# Reshaping a helical minibinder against superoxide dismutase

The starting design is a 64-residue minibinder that lays two helices across a largely helical face of superoxide dismutase.

Target sequence: MQLHHSKHHQTYVNNFNVAEEKLAEATAKGDVSTIINLAPALKFNGGGHINHSIFWQNLSPNGGEPSSDLLNAINQEFGGLESLKTQLSTATVAVQGSGWGWLGYNKAQKRLQIATCANQDPLQATTGLIPLFGIDVWEHAYYLQYKNVRPDYVKAIWKVANWKDISQRFSDASK

Starting binder sequence: QLMKELEELFEKGKKDYEEFDEEYLEAVFNGDEKEADKVYEEKKESFAKFLKEMFKLIKEMEEQ

Predicted starting complex, target first:
Amino acid sequence: MQLHHSKHHQTYVNNFNVAEEKLAEATAKGDVSTIINLAPALKFNGGGHINHSIFWQNLSPNGGEPSSDLLNAINQEFGGLESLKTQLSTATVAVQGSGWGWLGYNKAQKRLQIATCANQDPLQATTGLIPLFGIDVWEHAYYLQYKNVRPDYVKAIWKVANWKDISQRFSDASK
Amino acid sequence: QLMKELEELFEKGKKDYEEFDEEYLEAVFNGDEKEADKVYEEKKESFAKFLKEMFKLIKEMEEQ
């Protein structure tokens, strides 16, 4: 599985780089039509790829519990793990339309923050926050065919949160 | 047992999603708007199916 993931990731990166080369060429030629059409597609596809790369790593049926350092930061900022879950879940459910709820790290202020992003906008490029844990509430969830599907979905995501991954991301971000 | 099914589901979901991303970007790069739209819709359907199955398995896990 890891070899296959590395191959697909490398192929995506190569295709993305070729598209960026075309953007650079269009910019040099003053090809305004190509610039207008290509740049937003790169941002949208890049954001979706980044967000879902984090999403897949953020999931585990055996994710454990937060590291002591992460739990201390959670306690300091939110008053406890259950309070974090409540605050992030509330913000995520309230996202208008499609988007994401995030637990992020503000490196400048050295603290955890909750933020929401519209559509597939990547957290770090949009807000400067380093992403730790993301809950995807983009339009895909409407296929679930349940009343109040978004709140139930968000509740389920916490059951499979990969605290090992989230804790590692916190450790890397807070160096 | 259910943990193994979830692990396999997550692995398949990730693989399928990344393959659609490759196809979508390639179609956009080639200027093939019809193919890009088709792949985008297939990606949405595949991810929705993944979420539905994940929700089902998590519910079953809670009942144990």
């Amino acid at each position: 599985m890891q070899l296959h993931h590395s191959k697909h990731h490398q192929t995506y990166v190569n295709n993305f780089n070729v598209a960026e080369e075309k953007l650079a060429e269009a910019t040099a030629k003053g090809d305004v039509s190509t610039i207008i059409n290509l740049a937003p597609a790169l941002k949208f596809n890049g954001g979706g790829h980044i967000n879902h790369s984090i999403f897949w790593q953020n999931l585990s049926p055996n994710g454990g519990e937060p590291s002591s350092d992460l739990l201390n930061a959670i306690n300091q900022e939110f008053g406890g793990l259950e309070s974090l879950k409540t605050q992030l879940s509330t913000a995520t459910v309230a996202v208008q339309g499609s988007g994401w709820g995030w637990l992020g790290y503000n490196k400048a202020q050295k603290r955890l923050q909750i933020a929401t992003c519209a559509n597939q906008d990547p957290l770090q490029a949009t807000t400067g926050l380093i992403p730790l844990f993301g809950i995807d509430v983009w339009e895909h969830a409407y296929y679930l065919q349940y009343k109040n599907v978004r709140p139930d979905y968000v509740k389920a995501i916490w059951k499979v949160a990969n605290w090992k991954d989230i804790s590692q991301r916190f450790s890397d971000a807070s160096k | 047992q259910l943990m193994k099914e979830l692990e396999e589901l997550f692995e398949k979901g990730k693989k399928d999603y990344e393959e659609f991303d490759e196809e979508y970007l390639e179609a956009v790069f080639n200027g093939d708007e019809k193919e890009a739209d088709k792949v985008y819709e297939e990606k949405k359907e595949s991810f929705a199916k993944f979420l539905k199955e994940m929700f089902k398995l998590i519910k079953e896990m809670e009942e144990q």

All structures and binding outcomes here are computational estimates, and none has been measured.

The binder's first helix begins beside the target loop spanning Leu59 to Asn62, passes target Trp56 and His52, and ends against the target helix running from His8 to Lys22. Its second helix sets mostly hydrophobic side chains against target residues that include Phe44, Trp138, Tyr153 and Val160. Each mutant is made from the best design so far and compared with it.

## p.Met3Val + p.Glu7Ile

The p.Met3Val + p.Glu7Ile variant's predicted engagement with the target fades sharply. Binder Met3 and Glu7 both rest on target Pro61, and the methionine also reaches target Asn62. The mutant cannot be placed reliably, so its contacts are unknown. Both replacements are β-branched and may suit the helix or the facing loop poorly, but their effects cannot be separated.

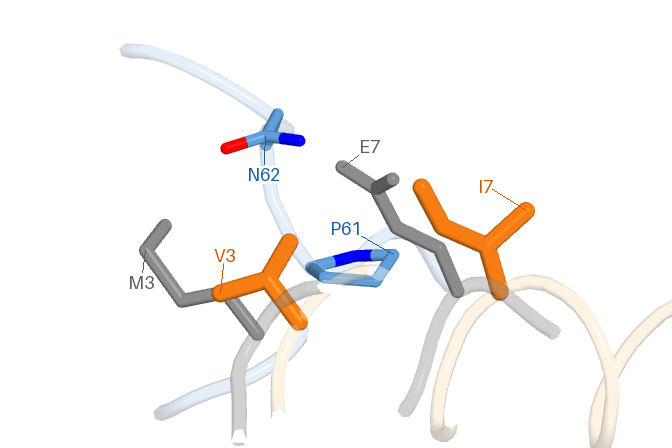
Binder p.Met3Val + p.Glu7Ile beside target Pro61 and Asn62, with old side chains gray, new ones orange and target residues blue. Only one of the repeated predictions is pictured each time, with dashes for its possible hydrogen bonds; a bond that most other predictions lack is treated as absent in the text.

## p.Glu22Gln

If the binder undergoes p.Glu22Gln, its complex is expected to form about as readily. In the first helix, binder Glu22 hydrogen-bonds to target His8 and touches target Thr11. Glutamine bonds to that histidine's backbone and touches target Tyr12, suggesting that the negative charge is dispensable. The starting design is retained.

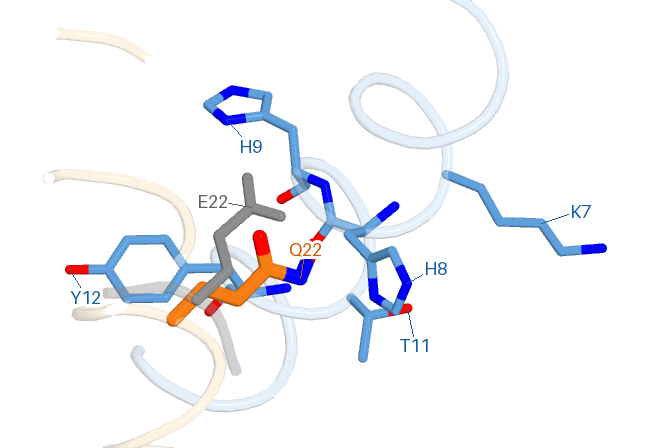
Binder p.Glu22Gln with target His8, Thr11 and Tyr12.

## p.Phe47Tyr + p.Phe55Leu

Carrying p.Phe47Tyr + p.Phe55Leu, the binder is improved in predicted binding. In the second helix, binder Tyr47 keeps the phenylalanine's contacts with target His52, Phe55, Trp56 and His140 and adds a hydrogen bond to target Asp136. Binder Leu55 retains target Tyr153 but gives up target Tyr146, Asp152 and Ala156.

A hydroxyl meeting a carboxylate is a plausible source of the gain, although neither mutation is tested alone. Both are carried forward.

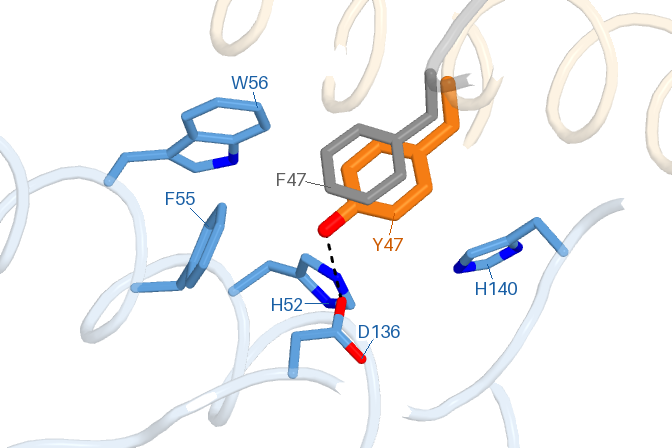
Binder p.Phe47Tyr among target His52, Phe55, Trp56, Asp136 and His140.

## p.Glu62Arg

Against the best design so far, the computed outcome of p.Glu62Arg is negative for binding. Binder Glu62, near the end of the second helix, forms a salt bridge with target Lys159. Arginine stays close to that lysine, so attraction probably gives way to repulsion between positive charges. The glutamate stays.

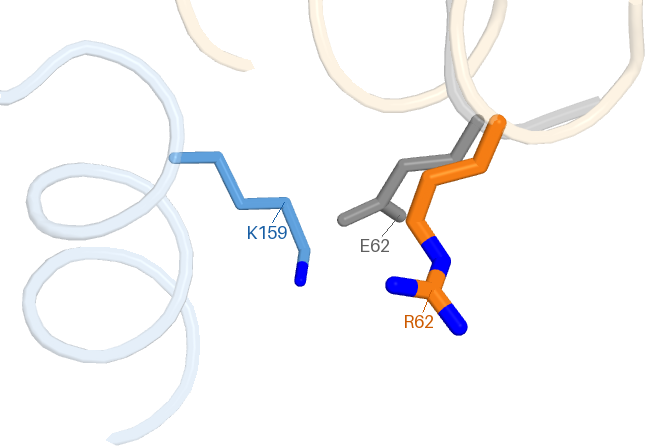
Binder p.Glu62Arg beside target Lys159.

## p.Glu19Arg + p.Glu33Asp

Introducing p.Glu19Arg + p.Glu33Asp is predicted to leave binding about the same. Binder Glu19 hydrogen-bonds to target His8, whereas arginine finds no lasting partner, and binder Glu22 also leaves that histidine. Binder position 33 makes no consistent contact in either form. These contacts with target His8 seem to contribute little, and neither mutation is kept.

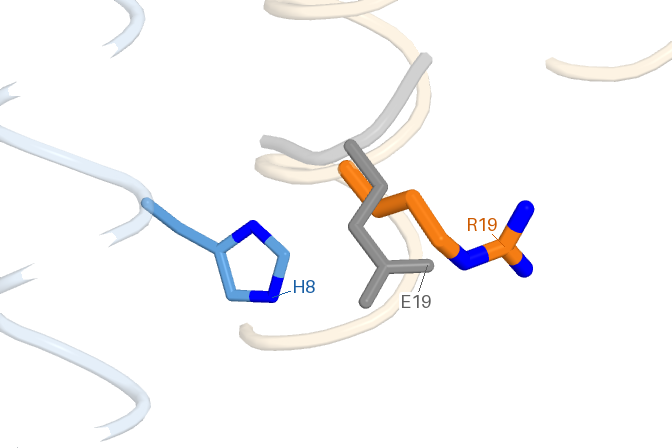
Binder p.Glu19Arg near target His8.

## p.Tyr17Leu

The p.Tyr17Leu variant's modelled engagement with the target fades greatly. Binder Tyr17, midway along the first helix, lies against target His52 and Trp56 and hydrogen-bonds to the histidine. Leucine touches both but makes no such bond. It also lacks a broad, flat ring, which may be what these aromatic neighbours chiefly favor. Tyrosine is retained.

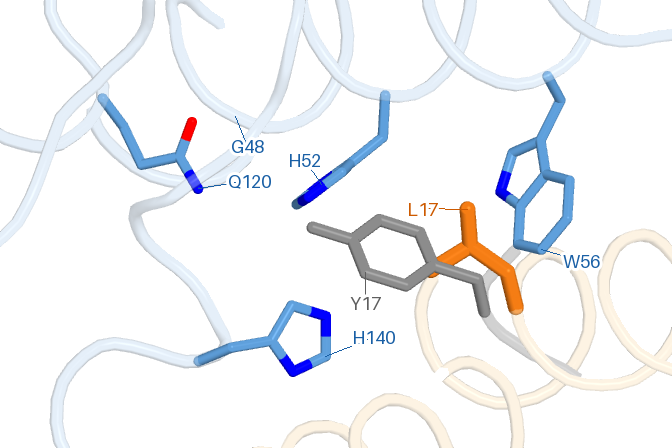
Binder p.Tyr17Leu with target Gly48, His52, Trp56, Gln120 and His140.

## p.Lys14Phe + p.Tyr24Phe

If the binder undergoes p.Lys14Phe + p.Tyr24Phe, its complex is predicted to form less readily. Binder Phe14 keeps the lysine's contact with target Trp56 and adds target His8, while binder Phe24 keeps target Asn45 and adds target His49.

However, the binder shifts. Its Lys59 gains a salt bridge to target Asp152, but its Tyr17 loses the bond to target His52, and its Glu22 and Leu25 leave target His8 and Tyr12, respectively. Disturbing the first helix apparently outweighs the gains, and the pair is dropped.

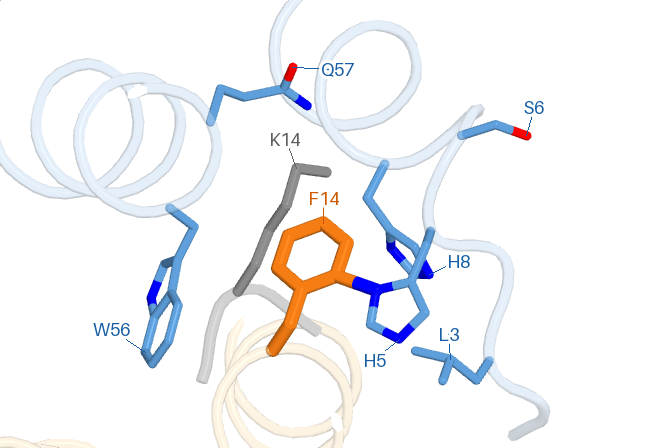
Binder p.Lys14Phe near target His5, His8 and Trp56.

## p.Lys14Pro

Carrying p.Lys14Pro, the binder is severely impaired in predicted binding. Proline still touches target Trp56, but the binder moves, separating its Glu22, Leu25 and Tyr40 from target His8, Tyr12 and Trp138, respectively. Proline cannot donate the backbone hydrogen bond that a helix needs, so distortion could explain these distant losses. It is not kept.

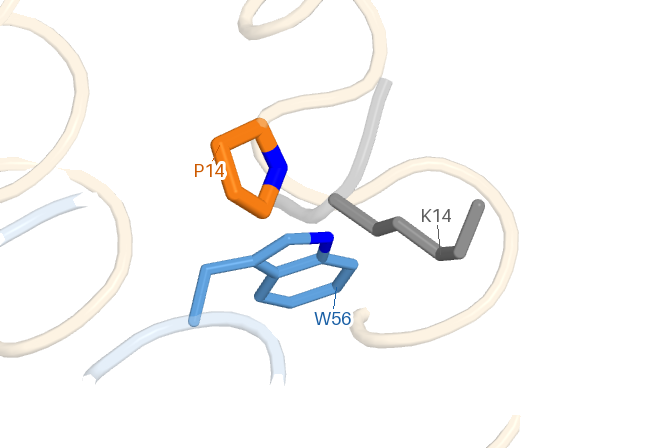
Binder p.Lys14Pro beside target Trp56, with the old binder laid onto the new pose.

## p.Glu22Gln + p.Phe50Pro

The computed outcome of p.Glu22Gln + p.Phe50Pro is strongly negative for binding. Beforehand, binder Glu22 touches target His8, Thr11 and Tyr12, and binder Phe50 meets target Trp56. Afterwards, no dependable arrangement emerges. Because p.Glu22Gln alone is neutral in the starting design, suspicion falls on the proline, which removes an aromatic contact and may break the second helix. Both are discarded.

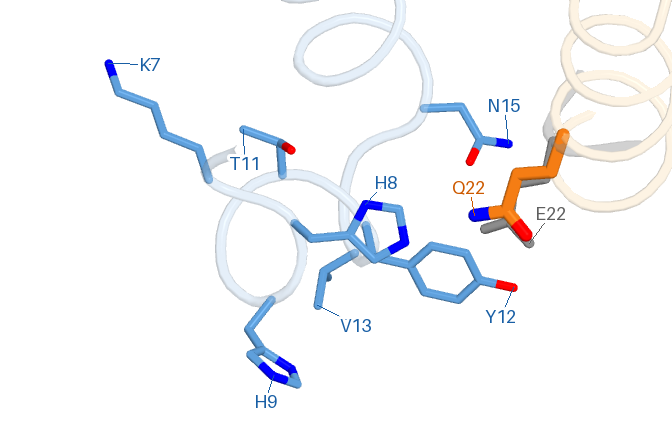
Binder p.Glu22Gln among target His8, Thr11, Tyr12 and Asn15.

## p.Lys14Tyr + p.Glu22Lys

Introducing p.Lys14Tyr + p.Glu22Lys is expected to lower binding. Binder Tyr14 stays on target Trp56, but binder Lys22 only grazes target Asn15, abandoning target His8, Thr11 and Tyr12. The binder resettles, gaining contacts with target Leu38 and Tyr142 while its Leu25 leaves target Tyr12. Either the bulky ring or the charge reversal could be responsible, and neither is adopted.

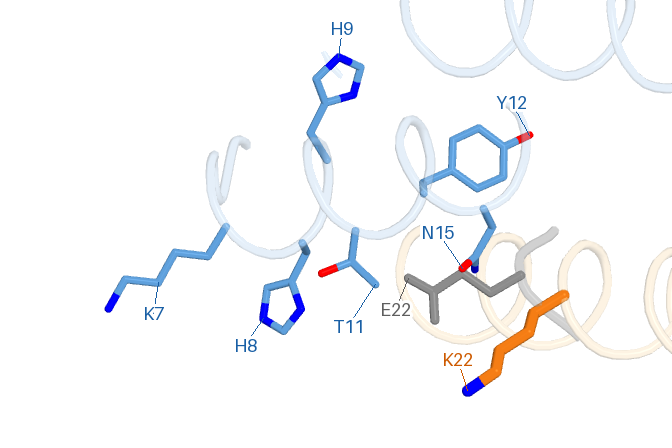
Binder p.Glu22Lys with target His8, Thr11, Tyr12 and Asn15.

## p.Lys14Arg + p.Tyr17Arg

The p.Lys14Arg + p.Tyr17Arg variant's predicted engagement falls steeply. Both positions keep their neighbours, and hydrogen bonds to the target backbone appear, from binder Arg14 to target Trp56 and from binder Arg17 to target His49 and His52. Yet the binder shifts, and its Met54 loses target Ile157. As with p.Tyr17Leu, removal of the ring is a likely cause, though the other arginine may contribute. The pair is set aside.

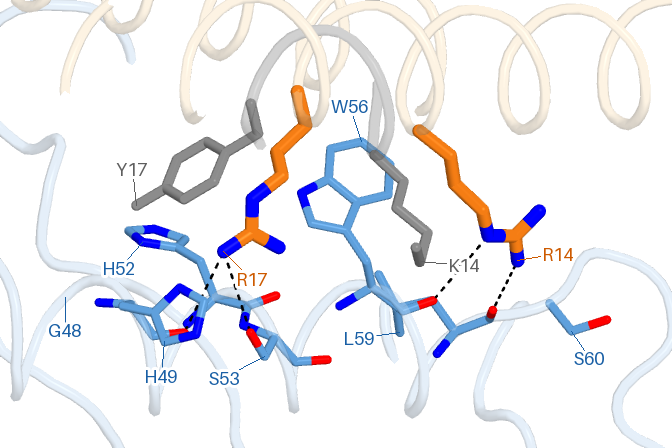
Binder p.Lys14Arg + p.Tyr17Arg near target His49, His52 and Trp56.

## p.Lys14Ala + p.Tyr40Phe

If the binder undergoes p.Lys14Ala + p.Tyr40Phe, its complex is predicted to form more readily. Binder position 14 still touches target Trp56, and binder position 40 still meets target Phe44 and Trp138, so the contacts do not explain the gain. Alanine favors helices, and phenylalanine may spare a hydroxyl from burial among hydrophobic rings. Either could help, and both enter the best design so far.

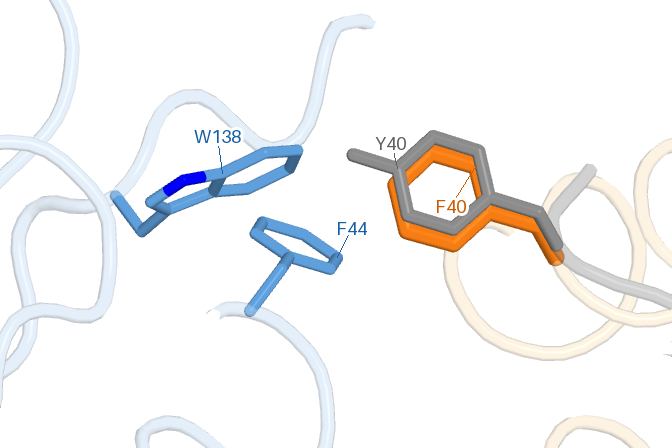
Binder p.Tyr40Phe beside target Phe44 and Trp138.

## p.Phe29Ile

Carrying p.Phe29Ile, the binder is improved in modelled binding. In the best design so far, binder Phe29, at the end of the first helix, touches only target Val18. Isoleucine also reaches target Asn15, Ala19 and Lys22. Its compact, branched shape probably fits between turns of the target helix better than a rigid ring does. This mutation is carried forward.

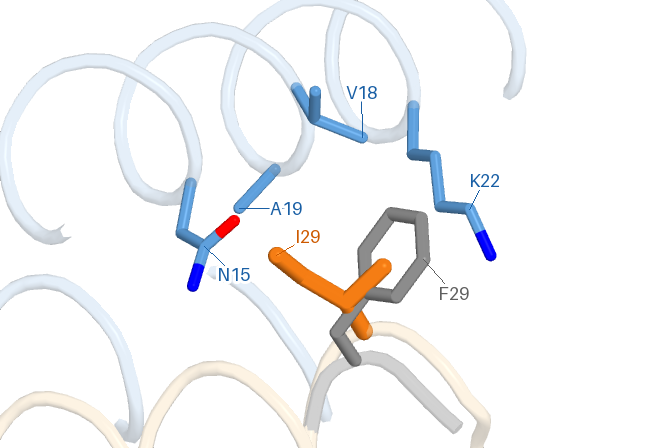
Binder p.Phe29Ile against target Asn15, Val18, Ala19 and Lys22.

## p.Asp21Glu

Against the best design so far, the computed outcome of p.Asp21Glu is flat for binding. Binder Asp21 touches target Tyr12 and hydrogen-bonds to target His49. Glutamate keeps both interactions and adds a backbone-mediated bond with target Asn45. Elsewhere, binder Tyr17 gains target Gly48, but binder Tyr47 loses target His52, Phe55 and Trp56. Gains and losses may cancel, and aspartate stays.

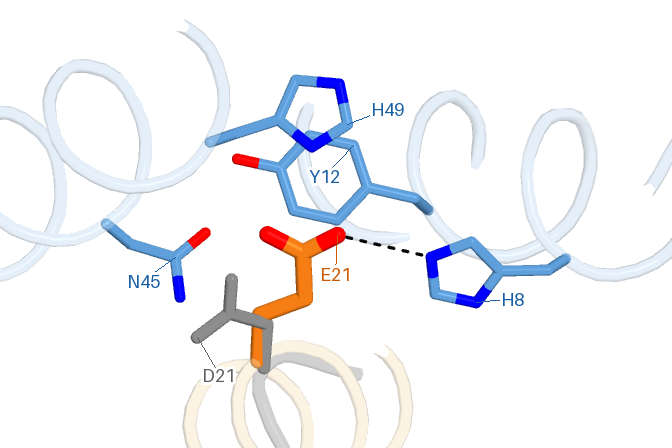
Binder p.Asp21Glu with target His8, Tyr12, Asn45 and His49.

## p.Tyr17Trp + p.Glu22Asn

Introducing p.Tyr17Trp + p.Glu22Asn is expected to leave binding essentially intact. Binder Trp17 covers target His52 and Trp56 without the tyrosine's hydrogen bond. Binder Asn22 keeps target Thr11 and adds bonds to target Asn15 and the backbone of target Tyr12, while the second helix loses some packing. An aromatic ring may therefore matter more than the hydroxyl at binder position 17, although the asparagine could be compensating. Neither mutation is kept.

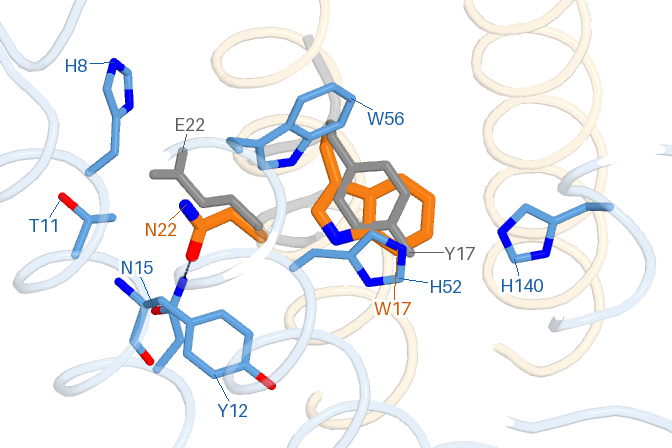
Binder p.Tyr17Trp + p.Glu22Asn with target Thr11, Tyr12, Asn15, His52 and Trp56.

## p.Glu18Tyr + p.Glu22Asn

The p.Glu18Tyr + p.Glu22Asn variant's predicted engagement remains steady. Binder Glu18 only brushes target His8, whereas tyrosine meets target His5, His8, His49 and Trp56, hydrogen-bonding to the first. Binder Asn22 trades target Thr11 for target Tyr12 and a bond to target Asn15. The added contacts bring no clear benefit, for reasons the structure does not reveal, and the pair is left out.

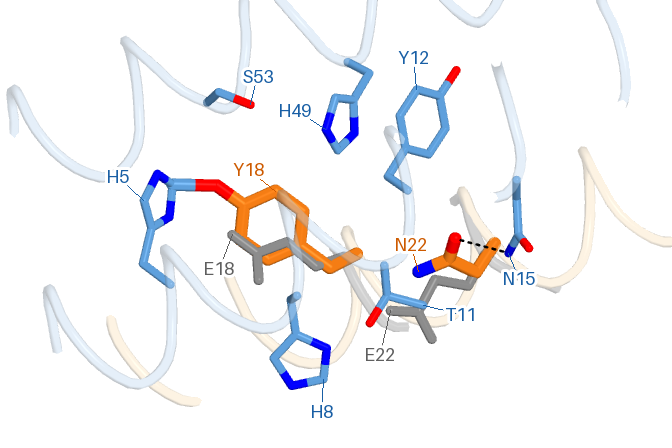
Binder p.Glu18Tyr + p.Glu22Asn near target His5, His8, Tyr12, Asn15 and His49.

## p.Phe10Trp

If the binder undergoes p.Phe10Trp, its complex is expected to form less readily. Binder Phe10 nestles against target Leu59, Ser60, Pro61 and Val160. Tryptophan reaches target Trp56 but leaves the serine and proline. Among other rearrangements, binder Met54 loses target Tyr153 and Ile157. The larger ring probably fits poorly beside this loop, and phenylalanine is retained.

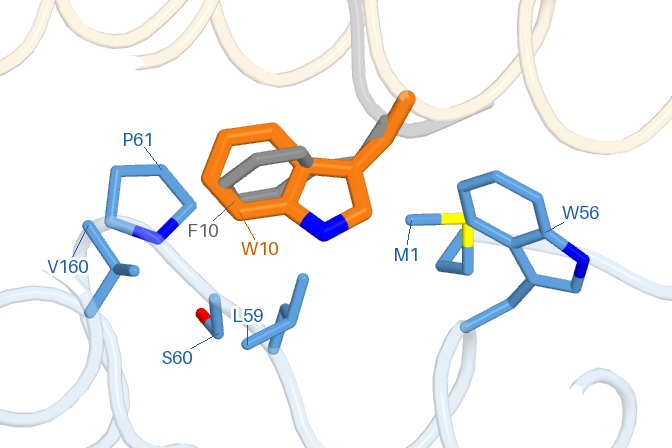
Binder p.Phe10Trp among target Trp56, Leu59, Ser60, Pro61 and Val160.

## p.Phe10Tyr + p.Glu18Gln

Carrying p.Phe10Tyr + p.Glu18Gln, the binder is greatly impaired in predicted binding. Of the phenylalanine's partners, binder Tyr10 keeps only target Leu59, while binder Gln18 loses the glutamate's marginal contact with target His8. The larger contact loss suggests that the site by the loop accommodates a hydroxyl badly, but this mutant does not isolate that effect. Both mutations are discarded.

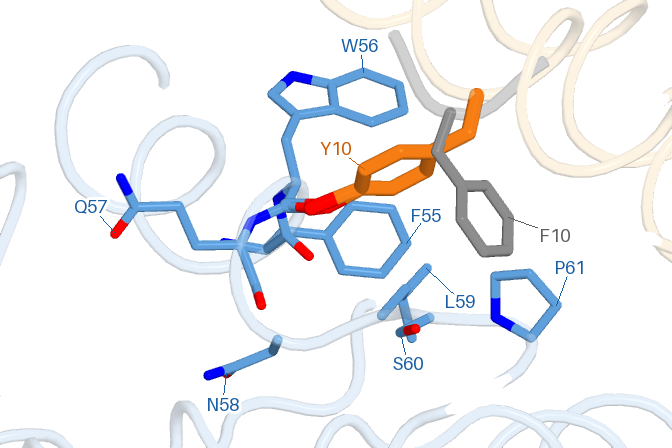
Binder p.Phe10Tyr beside the target segment from Phe55 to Pro61.

## p.Phe10Met + p.Lys44Leu

The computed outcome of p.Phe10Met + p.Lys44Leu is roughly flat for binding. Binder Met10 preserves all the phenylalanine's partners and adds target Met1, while binder Leu44 exchanges target Tyr142 for target Trp138. Flexible, nonpolar methionine seems able to adapt to the loop. Binder Met54 again loses target Tyr153 and Ile157, so that loss alone may not explain the p.Phe10Trp result. The pair is not adopted.

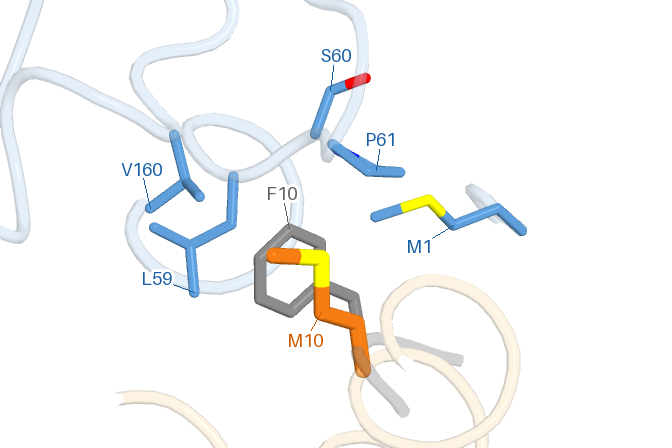
Binder p.Phe10Met with target Met1, Leu59, Ser60, Pro61 and Val160.

## p.Lys14Ala + p.Phe29Ile + p.Tyr40Phe + p.Phe47Tyr + p.Phe55Leu

The best design overall combines these five mutations. Its predicted binding is far better than that of the starting design, and its interface is modelled with confidence.

Final binder sequence: QLMKELEELFEKGAKDYEEFDEEYLEAVINGDEKEADKVFEEKKESYAKFLKEMLKLIKEMEEQ

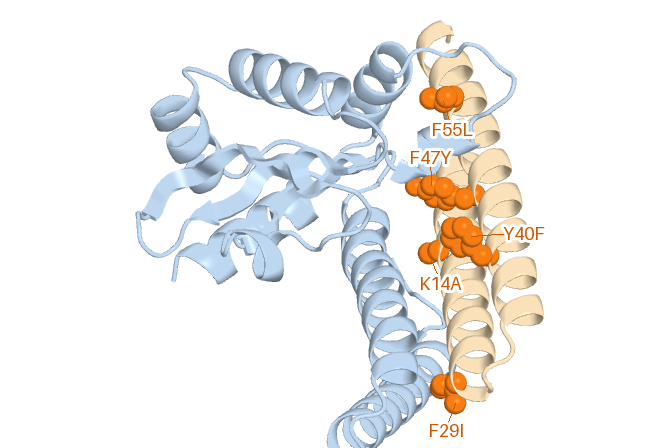
The final complex, with the target pale blue, the binder pale orange and side chains that differ from the start as orange spheres.

## What this target wants from a binder

The predictions favor aromatic side chains around target His52 and Trp56. Tyrosine suits binder position 17, with tryptophan a possible substitute, and binder Phe50 adjoins the same patch. Binder Tyr47, adopted together with Leu55, combines ring packing with a hydrogen bond to target Asp136.

On either side, the models favor nonpolar residues of matching shape: phenylalanine, or perhaps methionine, at binder position 10 against the target loop, and isoleucine at binder position 29 against the target helix. Binder Ala14 and Phe40 are favored as a pair. At the edge, binder position 62 is better served by an acid facing target Lys159, whereas binder position 22 accepts neutral amides.

The predictions argue against proline within either helix, leucine or arginine at binder position 17, larger rings at binder position 10, and positive charge beside target Lys159. Aromatic residues at binder position 14, lysine at 22 and β-branched residues at 3 and 7 also warrant caution, though that evidence comes only from paired mutations. Extra contacts do not reliably improve predicted binding, especially when they displace the binder from those it already makes.